Nanobody variants against ribosomal protein bS16

The target was bS16, a protein of the small subunit of the bacterial ribosome. Its site consisted mainly of strands and adjoining loops, where several arginines lay among acidic and hydrophobic side chains.

Target sequence: MLKIRLARHGRKGRPFYRVVVQDSRNARDGRFVERVGHYDPLTDPATFEVDAERIKHWLSHGAQPTETVHRFLAKEGLIEPFQPKPRSKRAEAKKAAAAAAAAAASDE

Starting nanobody sequence: EVQLVESGGGLVQAGGSLRLSCAASGFTVITADMDWYRQAPGKQRVVVASINLKGHLLVSNSVKGRFTISRDNAKNTVYLQMNSLKPEDTAVYYCAAQDIPNITGNSNQYWGQGTQVTVSS

Computed backbone of the complex, before any changes:
């Protein structure tokens, strides 16, 4: 299965992420199919920049963004936002906790 | 040995243009992801343009429409064309190579020494 994910990259103590397409079945020492962007949480405002044409290409080939990448791509207008119909309050709380954790990880 | 050597920096008037060159040795530029970064005084190093090993380009929104990245495979060189330069573009510009084949490690990244670009108002 192809994923579109953030791959941590950068110097010690300075988080910086690449946006990569990677086959989730392969443990190839962090190898990926294609780098399609970057995310820098320490700029003000935080920087999320992707090659929209490559994103659309990989989405059309069945690549699945992680939840964090999905949220950023939706802000860019490249993918539909998450469906807003939660099945339960517990499931909604779990999604909110995951989003908060991702946002906290990208803060200073 | 992997080596990246930047050149083409200098002092330029606002509105002017410069072309930076990054000559690579020890690997072939089409086999790696290549980036240009810049670091302004007292600021952190940030990416401004990239070309991945498949040849697809990405330019930072802060310089989009003004900067263009390219490569010349015959010369094993990556370029950054900088047009409509502004004083806020003043920085040391670094070439970087990532994910070079046959080099192990989780952080497979190499940097040049940088070239100074100064844009006067």
């Amino acid at each position: 299965m192809l994923k579109i994910r953030l791959a941590r990259h950068g110097r010690k103590g300075r988080p910086f992420y690449r946006v990569v397409v990677q086959d989730s079945r392969n443990a190839r020492d962090g190898r990926f199919v294609e780098r399609v962007g970057h995310y820098d949480p320490l700029t003000d405002p935080a920087t999320f920049e992707v090659d929209a044409e490559r994103i659309k290409h990989w989405l059309s080939h069945g690549a699945q963004p992680t939840e964090t990448v999905h949220r950023f791509l939706a802000k860019e207008g490249l993918i539909e936002p998450f469906q807003p119909k939660p099945r339960s309050k517990r499931a909604e709380a779990k999604k909110a906790a995951a989003a908060a954790a991702a946002a906290a990880a990208s803060d200073e | 040995e992997v080596q990246l050597v930047e050149s083409g920096g200098g002092l330029v008037q606002a509105g002017g243009s410069l072309r930076l060159s990054c000559a690579a040795s020890g690997f072939t530029v089409i086999t790696a992801d290549m980036d240009w970064y810049r670091q302004a005084p007292g600021k952190q190093r940030v990416v401004v343009a990239s070309i991945n090993l498949k040849g697809h380009l990405l330019v930072s929104n802060s310089v989009k429409g003004r900067f263009t990245i390219s490569r010349d495979n015959a010369k094993n060189t990556v370029y950054l064309q900088m047009n409509s330069l502004k004083p806020e573009d003043t920085a040391v510009y670094y070439c970087a190579a990532q994910d070079i084949p046959n080099i192990t490690g989780n952080s497979n990244q190499y940097w040049g020494q940088g070239t100074q670009v100064t844009v006067s108002s």

Residues are numbered sequentially along each chain, without an antibody numbering scheme. In the starting design, binder D33 and D35 in CDR1 formed salt bridges with target R35, CDR2 lay against target E34, G37, V50 and R54, and CDR3 reached target H9, R18 and F32. All structures and outcomes here came from computed predictions, and none from measurement. Each design was made from the current lead, initially the starting sequence, and compared with it.

1. P101N and Q109D changed CDR3, where P101 had no stable contact and Q109 packed against and hydrogen-bonded to target H9. The predicted effect on binding was favorable, and this design became the current lead. D109 kept the hydrogen bond, while target R18 gained a salt bridge from binder D35 and hydrogen bonds from binder Y37 and Q98. Added negative charge may have suited this basic patch, or removing proline may have let the loop settle.

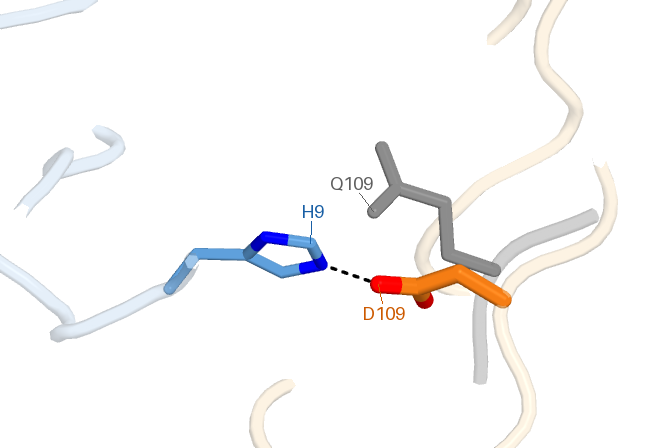
Q109D beside target H9, with the old side chain in gray, the new one in orange and the target in blue. Throughout, dashed lines are the polar contacts of just the one model drawn; the text goes by what most predictions agree on, which may be fewer bonds.

2. H56Y replaced a CDR2 histidine that packed against and hydrogen-bonded to target R54, and N102Y replaced a CDR3 asparagine bonded to the backbone of target F32 and V33. The computed verdict was strongly destabilizing for binding. Y56 still held target R54, but Y102 only grazed target R31, and binder T104 came away from target G30 and F32. The ring at 102 may have displaced CDR3, although H56Y could also have contributed.

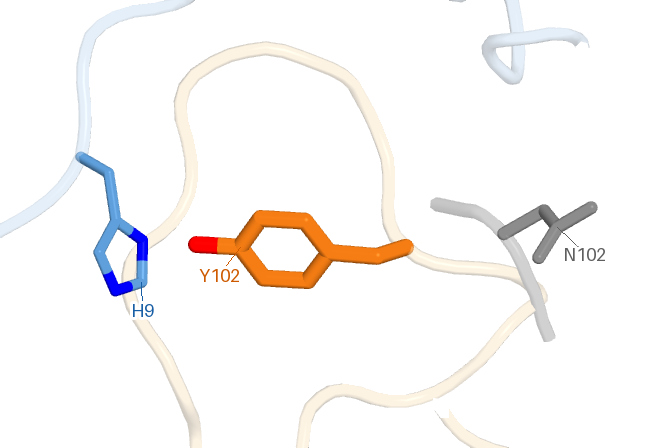
N102Y and target H9, with the old binder laid onto the new pose.

3. D35S and D109N removed two binder carboxylates, the first paired with target R18 and R35, the second hydrogen-bonded to target H9. They made the modelled binder much less sticky toward the target. Both new residues made only glancing contact, and binder Y37 and Q98 lost their bonds to target R18. Negative charge probably held this polar network together.

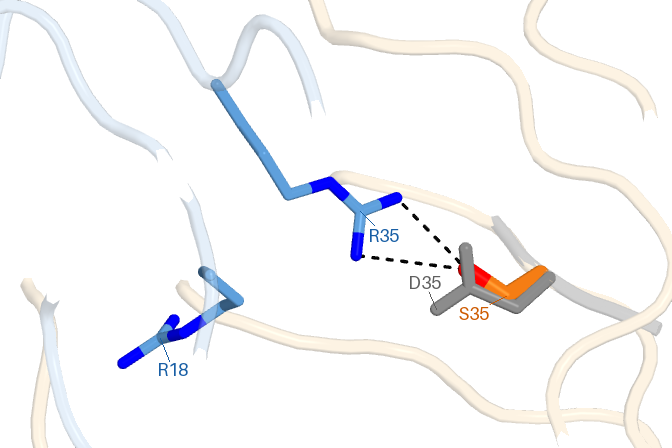
D35S with target R18 and R35.

4. H56K and D109N altered the binder's hydrogen-bond partners for target R54 and H9, respectively. The pair was predicted to underperform the current lead by a wide margin. No reliable bound arrangement emerged, so new contacts could not be read. Repulsion between lysine and target R54 was plausible, as was a cost from losing the acid at 109.

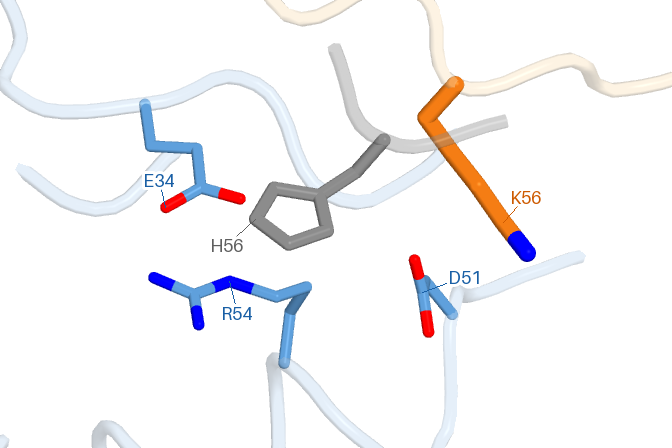
H56K with target E34, D51 and R54.

5. L58N replaced a CDR2 leucine resting on target G37 and V50, and D99Y replaced a CDR3 aspartate that paired with target R18 and touched F32. According to the model, they likely diminished binding greatly. The binder could not be placed with confidence, perhaps because a hydrophobic contact and a salt bridge were removed together.

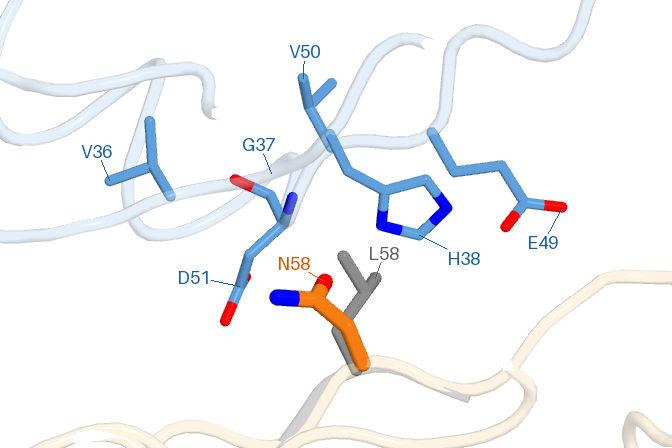
L58N near target G37 and V50, laid onto the earlier design's pose.

6. L58I came with Q98E, I103D and N108D in CDR3. L58 had packed against target G37 and V50, Q98 had bonded to target R18, I103 had brushed target residues 29 to 32, and N108 had no regular partner. This variant was a weaker predicted binder than the current lead. I58 shifted to target V36 and G37, E98 formed salt bridges with target R18 and R35, and D103 only grazed target R31. The new bridges brought no net benefit, and the contacts did not clearly explain why.

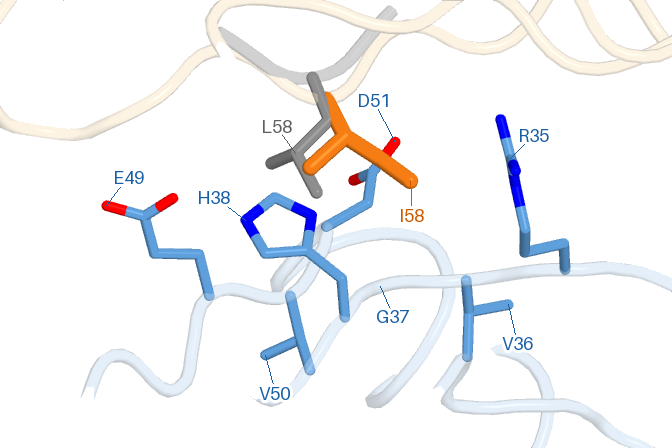
L58I with target V36, G37 and V50.

7. L58I was next paired with N102R, changing the leucine on target G37 and V50 and the asparagine bonded to target F32 and V33. The computed call on binding was neutral, and the current lead stayed. I58 packed against target V36, G37 and E49, R102 preserved most of the backbone bonding, and binder K54 gained a salt bridge with target E34. Both mutations appeared tolerable, though opposing effects could have cancelled.

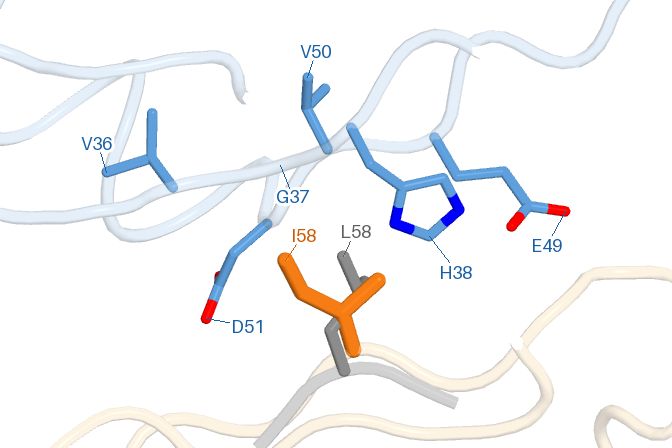
L58I with target V36, G37, E49 and V50.

8. K54Y and L58S changed CDR2, where K54 lay against target E34 and L58 against target G37 and V50. The predicted verdict was severely destabilizing for binding, and no dependable pose was found. Serine was probably too small and polar to stand in for leucine, while tyrosine removed a positive charge beside an acidic target residue.

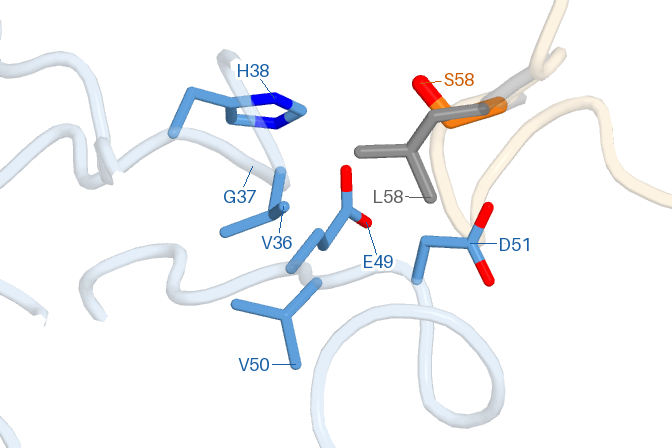
L58S near target G37 and V50, laid onto the earlier design's pose.

9. I30S, L53F, N102R and N106T spanned all three CDRs. Of the old residues, only N102 had persistent contacts, with target F32 and V33. The set made the modelled binder stickier, and all four mutations entered the current lead. F53 brushed target V33, and the other three had no stable partner. Binder K54 gained a salt bridge with target E34, despite nearing target R54, and binder Q98 packed against target R18. The benefit may therefore have been indirect, and the contacts of N102 appeared dispensable.

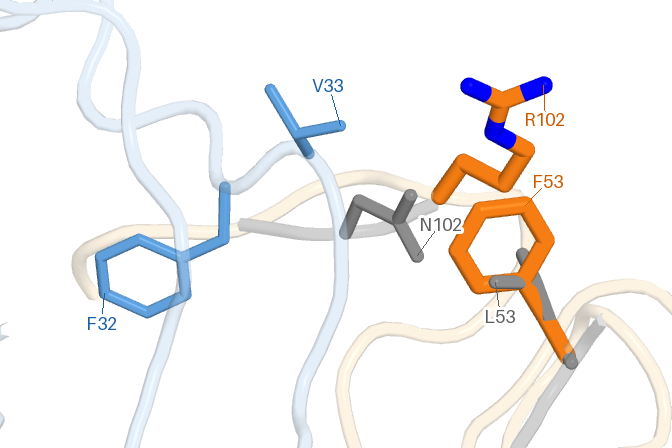
N102R and L53F with target F32 and V33.

10. K54N, L58I, V59Y and Q98D came together. K54 had paired with target E34, L58 had packed against target V50, V59 had no lasting contact, and Q98 had bonded to target R18 and R35. In the prediction, this set fell far short of the current lead. N54 barely reached target E34, I58 moved to target V36 and G37, Y59 grazed target E49, and D98 turned to target H9. Binder Y37, N52 and S60 each lost a hydrogen bond, suggesting disruption across the site.

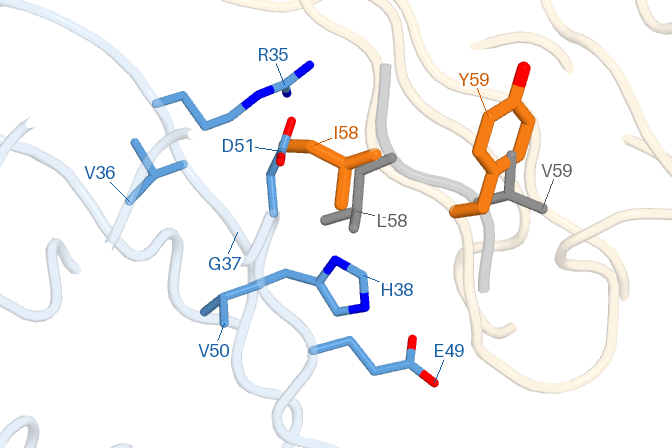
L58I and V59Y with target V36, G37, E49 and V50.

11. F53R, H56P, Q98D and T106R changed CDR2 and CDR3. F53 had brushed target V33, H56 had held target R54, Q98 had bonded to target R18 and R35, and T106 had no stable partner. The model indicated that binding likely fell sharply, and it gave no trustworthy placement. Proline may have distorted CDR2, and two more arginines may have been unwelcome on an arginine-rich surface.

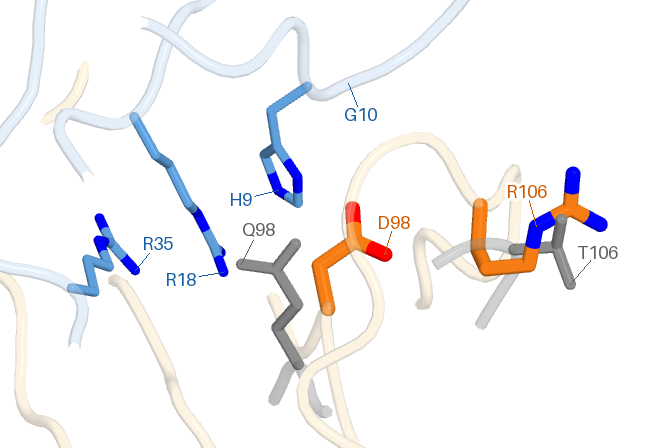
Q98D and T106R with target H9, G10, R18 and R35.

12. D35N, N52Y, F53L and H56R were combined. D35 had bridged target R18 and R35, N52 had bonded to target E34 and the R35 backbone, F53 had grazed target V33, and H56 had engaged target R54. The variant was expected to bind far more weakly than the current lead, and its pose was uncertain. Lost salt bridges, crowding at 52 and repulsion at 56 were all possible causes.

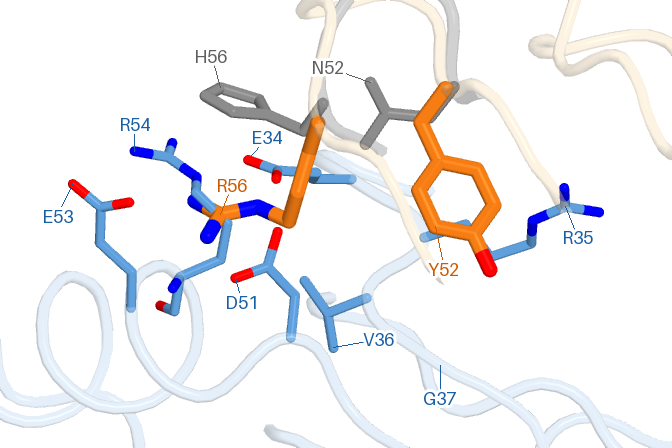
H56R and N52Y near target E34, R35 and R54, laid onto the earlier design's pose.

13. D35S, N52D, L58H and Q98F replaced two partners of target R18 and R35 (D35 and Q98), one of target E34 (N52) and one of target V50 (L58). The predicted effect on binding was highly unfavorable, with no convincing complex. The target arginines presumably lost polar partners, and D52 may have repelled target E34.

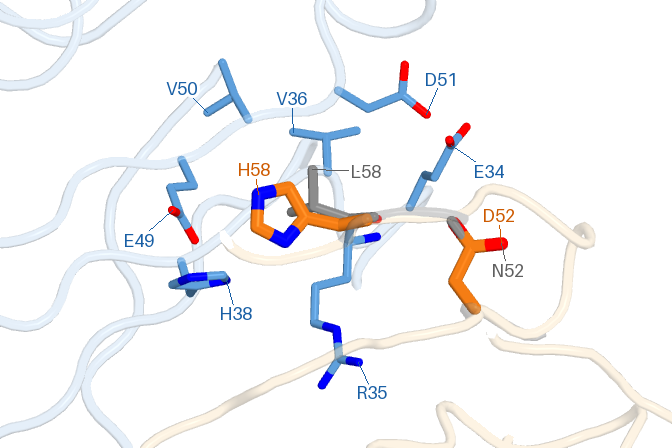
L58H and N52D near target E34, R35 and V50, laid onto the earlier design's pose.

14. L57I and L58Q changed adjacent CDR2 leucines, the first lightly touching target D51 and the second packed against target V50. The computed verdict was strongly destabilizing for binding. Both contacts persisted, but binder S60 lost its hydrogen bond to target E49. That small change did not fully explain so large a drop, though placing a polar amide against valine may have been costly.

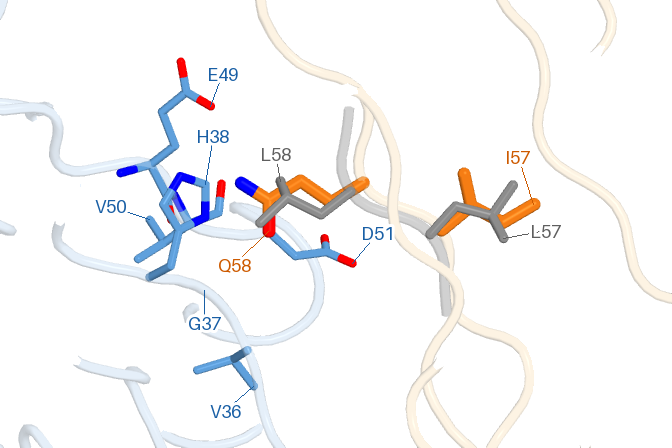
L58Q and L57I with target E49, V50 and D51.

15. D33Y, D35Q, H56Q and D109E were introduced together. D33 and D35 had paired with target R35, D35 also with target R18, while H56 had held target R54 and D109 had grazed target R18. The modelled binder became much less sticky and had no well-defined position. Removing both CDR1 charges was a likely cause, although it was not isolated.

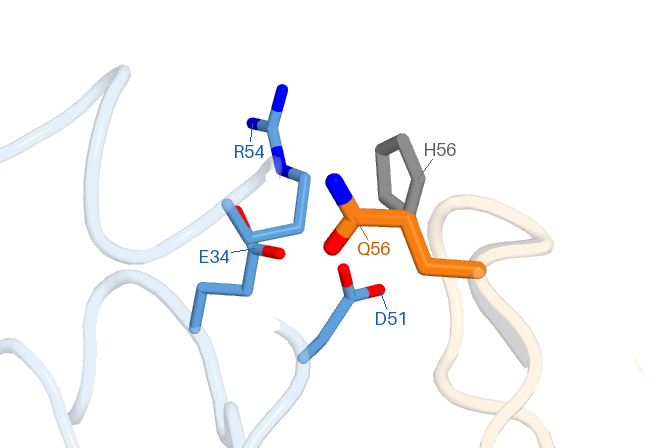
H56Q near target E34, D51 and R54, laid onto the earlier design's pose.

16. D35K and F53V accompanied T104R and G105A in CDR3. D35 had bridged target R18 and R35, F53 had brushed target V33, T104 had bonded to the target G30 backbone, and G105 had no regular contact. The set stood far below the current lead in predicted binding, without a reliable pose. Reversing the charge at 35 probably turned attraction to two arginines into repulsion.

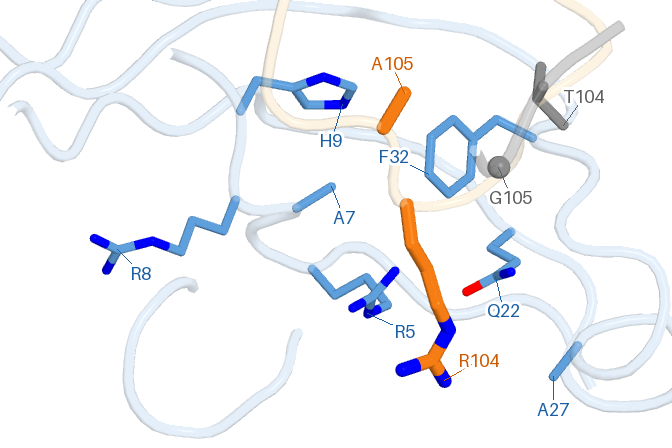
T104R and G105A near target R5, A7, Q22 and F32, laid onto the earlier design's pose.

17. Q98K and T104D replaced the glutamine bonded to target R18 and R35 and the threonine bonded to target G30. By the model's account, binding was likely much diminished. K98 scarcely touched target R35. D104 formed a salt bridge with target R18, but binder D35 and Y37 lost their links to that arginine. Lysine may have upset the network more than the new bridge could repair.

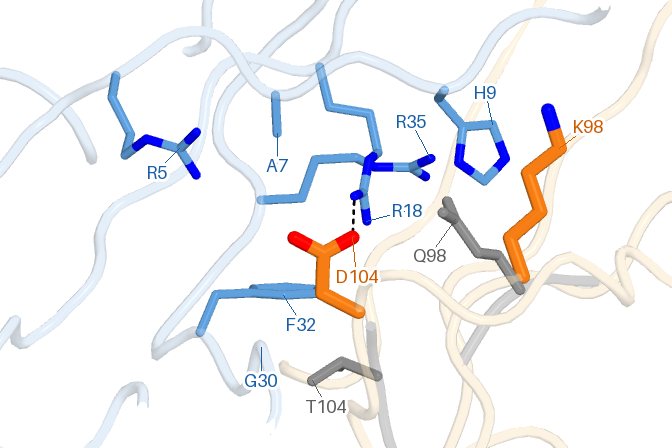
T104D and Q98K with target R18, G30, F32 and R35.

18. D33G removed a side chain that packed and paired with target R35, and L58F enlarged the one resting on target V50. This variant was a far weaker predicted binder than the current lead and could not be positioned reliably. The missing salt bridge, a poorly fitting ring or both could have been responsible.

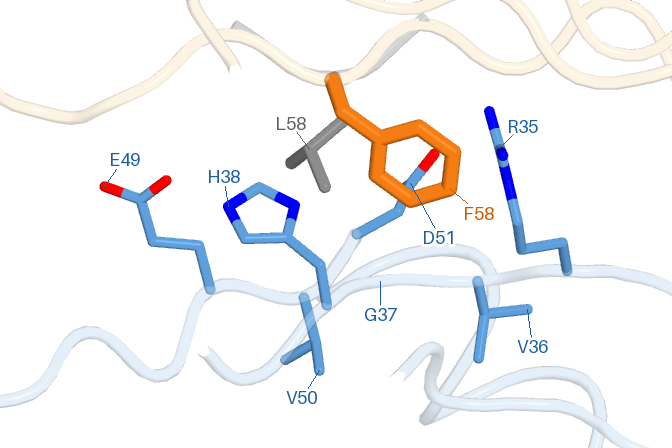
L58F near target V36, G37 and V50, laid onto the earlier design's pose.

19. I100D and G105Q changed two CDR3 residues without persistent target contacts. The computed call on binding was favorable, and this design became the current lead. D100 only brushed target F32, and Q105 target R8 and G10. Elsewhere, binder N101 gained packing and a hydrogen bond with target R31, while binder Q98 traded some arginine contacts for packing against target F32. The gain may have come from a resettled loop.

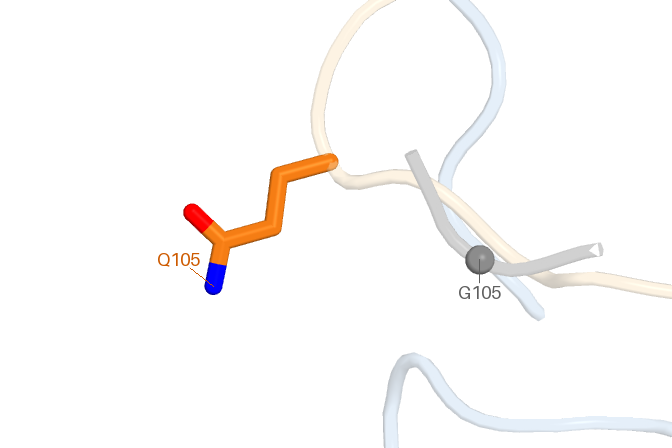
G105Q with the old binder laid onto the new pose and no target residue close enough to draw.

Design 19 was the best overall and was predicted to bind far better than the start. It carried P101N and Q109D from design 1, I30S, L53F, N102R and N106T from design 9, and its own I100D and G105Q.

Final nanobody sequence: EVQLVESGGGLVQAGGSLRLSCAASGFTVSTADMDWYRQAPGKQRVVVASINFKGHLLVSNSVKGRFTISRDNAKNTVYLQMNSLKPEDTAVYYCAAQDDNRITQTSNDYWGQGTQVTVSS

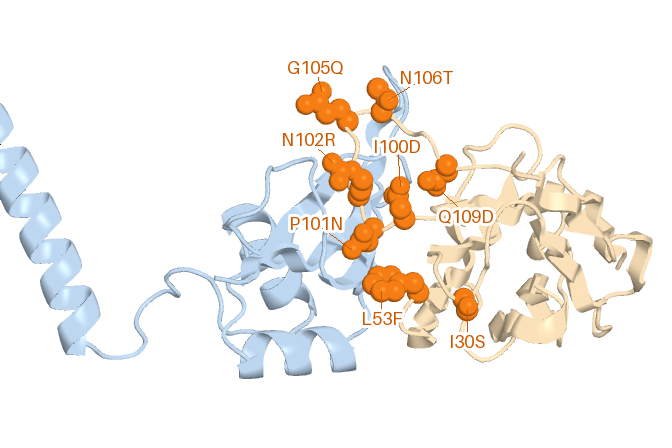
The final complex, with the target in pale blue, the binder in pale orange and side chains that differ from the start as orange spheres.

The predictions favored an acidic, polar center facing target R18 and R35. In the confidently modelled final interface, binder D33, D35 and D109 supplied the salt bridges, supported by hydrogen bonds from Y37 and a neutral Q98. In CDR2, they favored N52 and K54 against target E34, histidine at 56 against target R54, and leucine at 58 against target V50, with isoleucine tolerated there in one combination.

Around that center, binder framework residues Q44 and R45 engaged target R14, V47 lay against target H38, and S60 and N61 bonded to target E49. In CDR3, the small amide N101 held target R31 and F32, and hydrophobic I103 packed against target A7, Q22, D29 and F32. Predicted gains came mostly from mutating loop positions with little direct contact while the center was preserved.

The combinations to avoid were those that removed an acid at binder 33, 35 or 109, replaced N52, H56 or Q98, or put a polar or aromatic side chain at 58. Every design carried several mutations, so these preferences for individual positions remained inferences.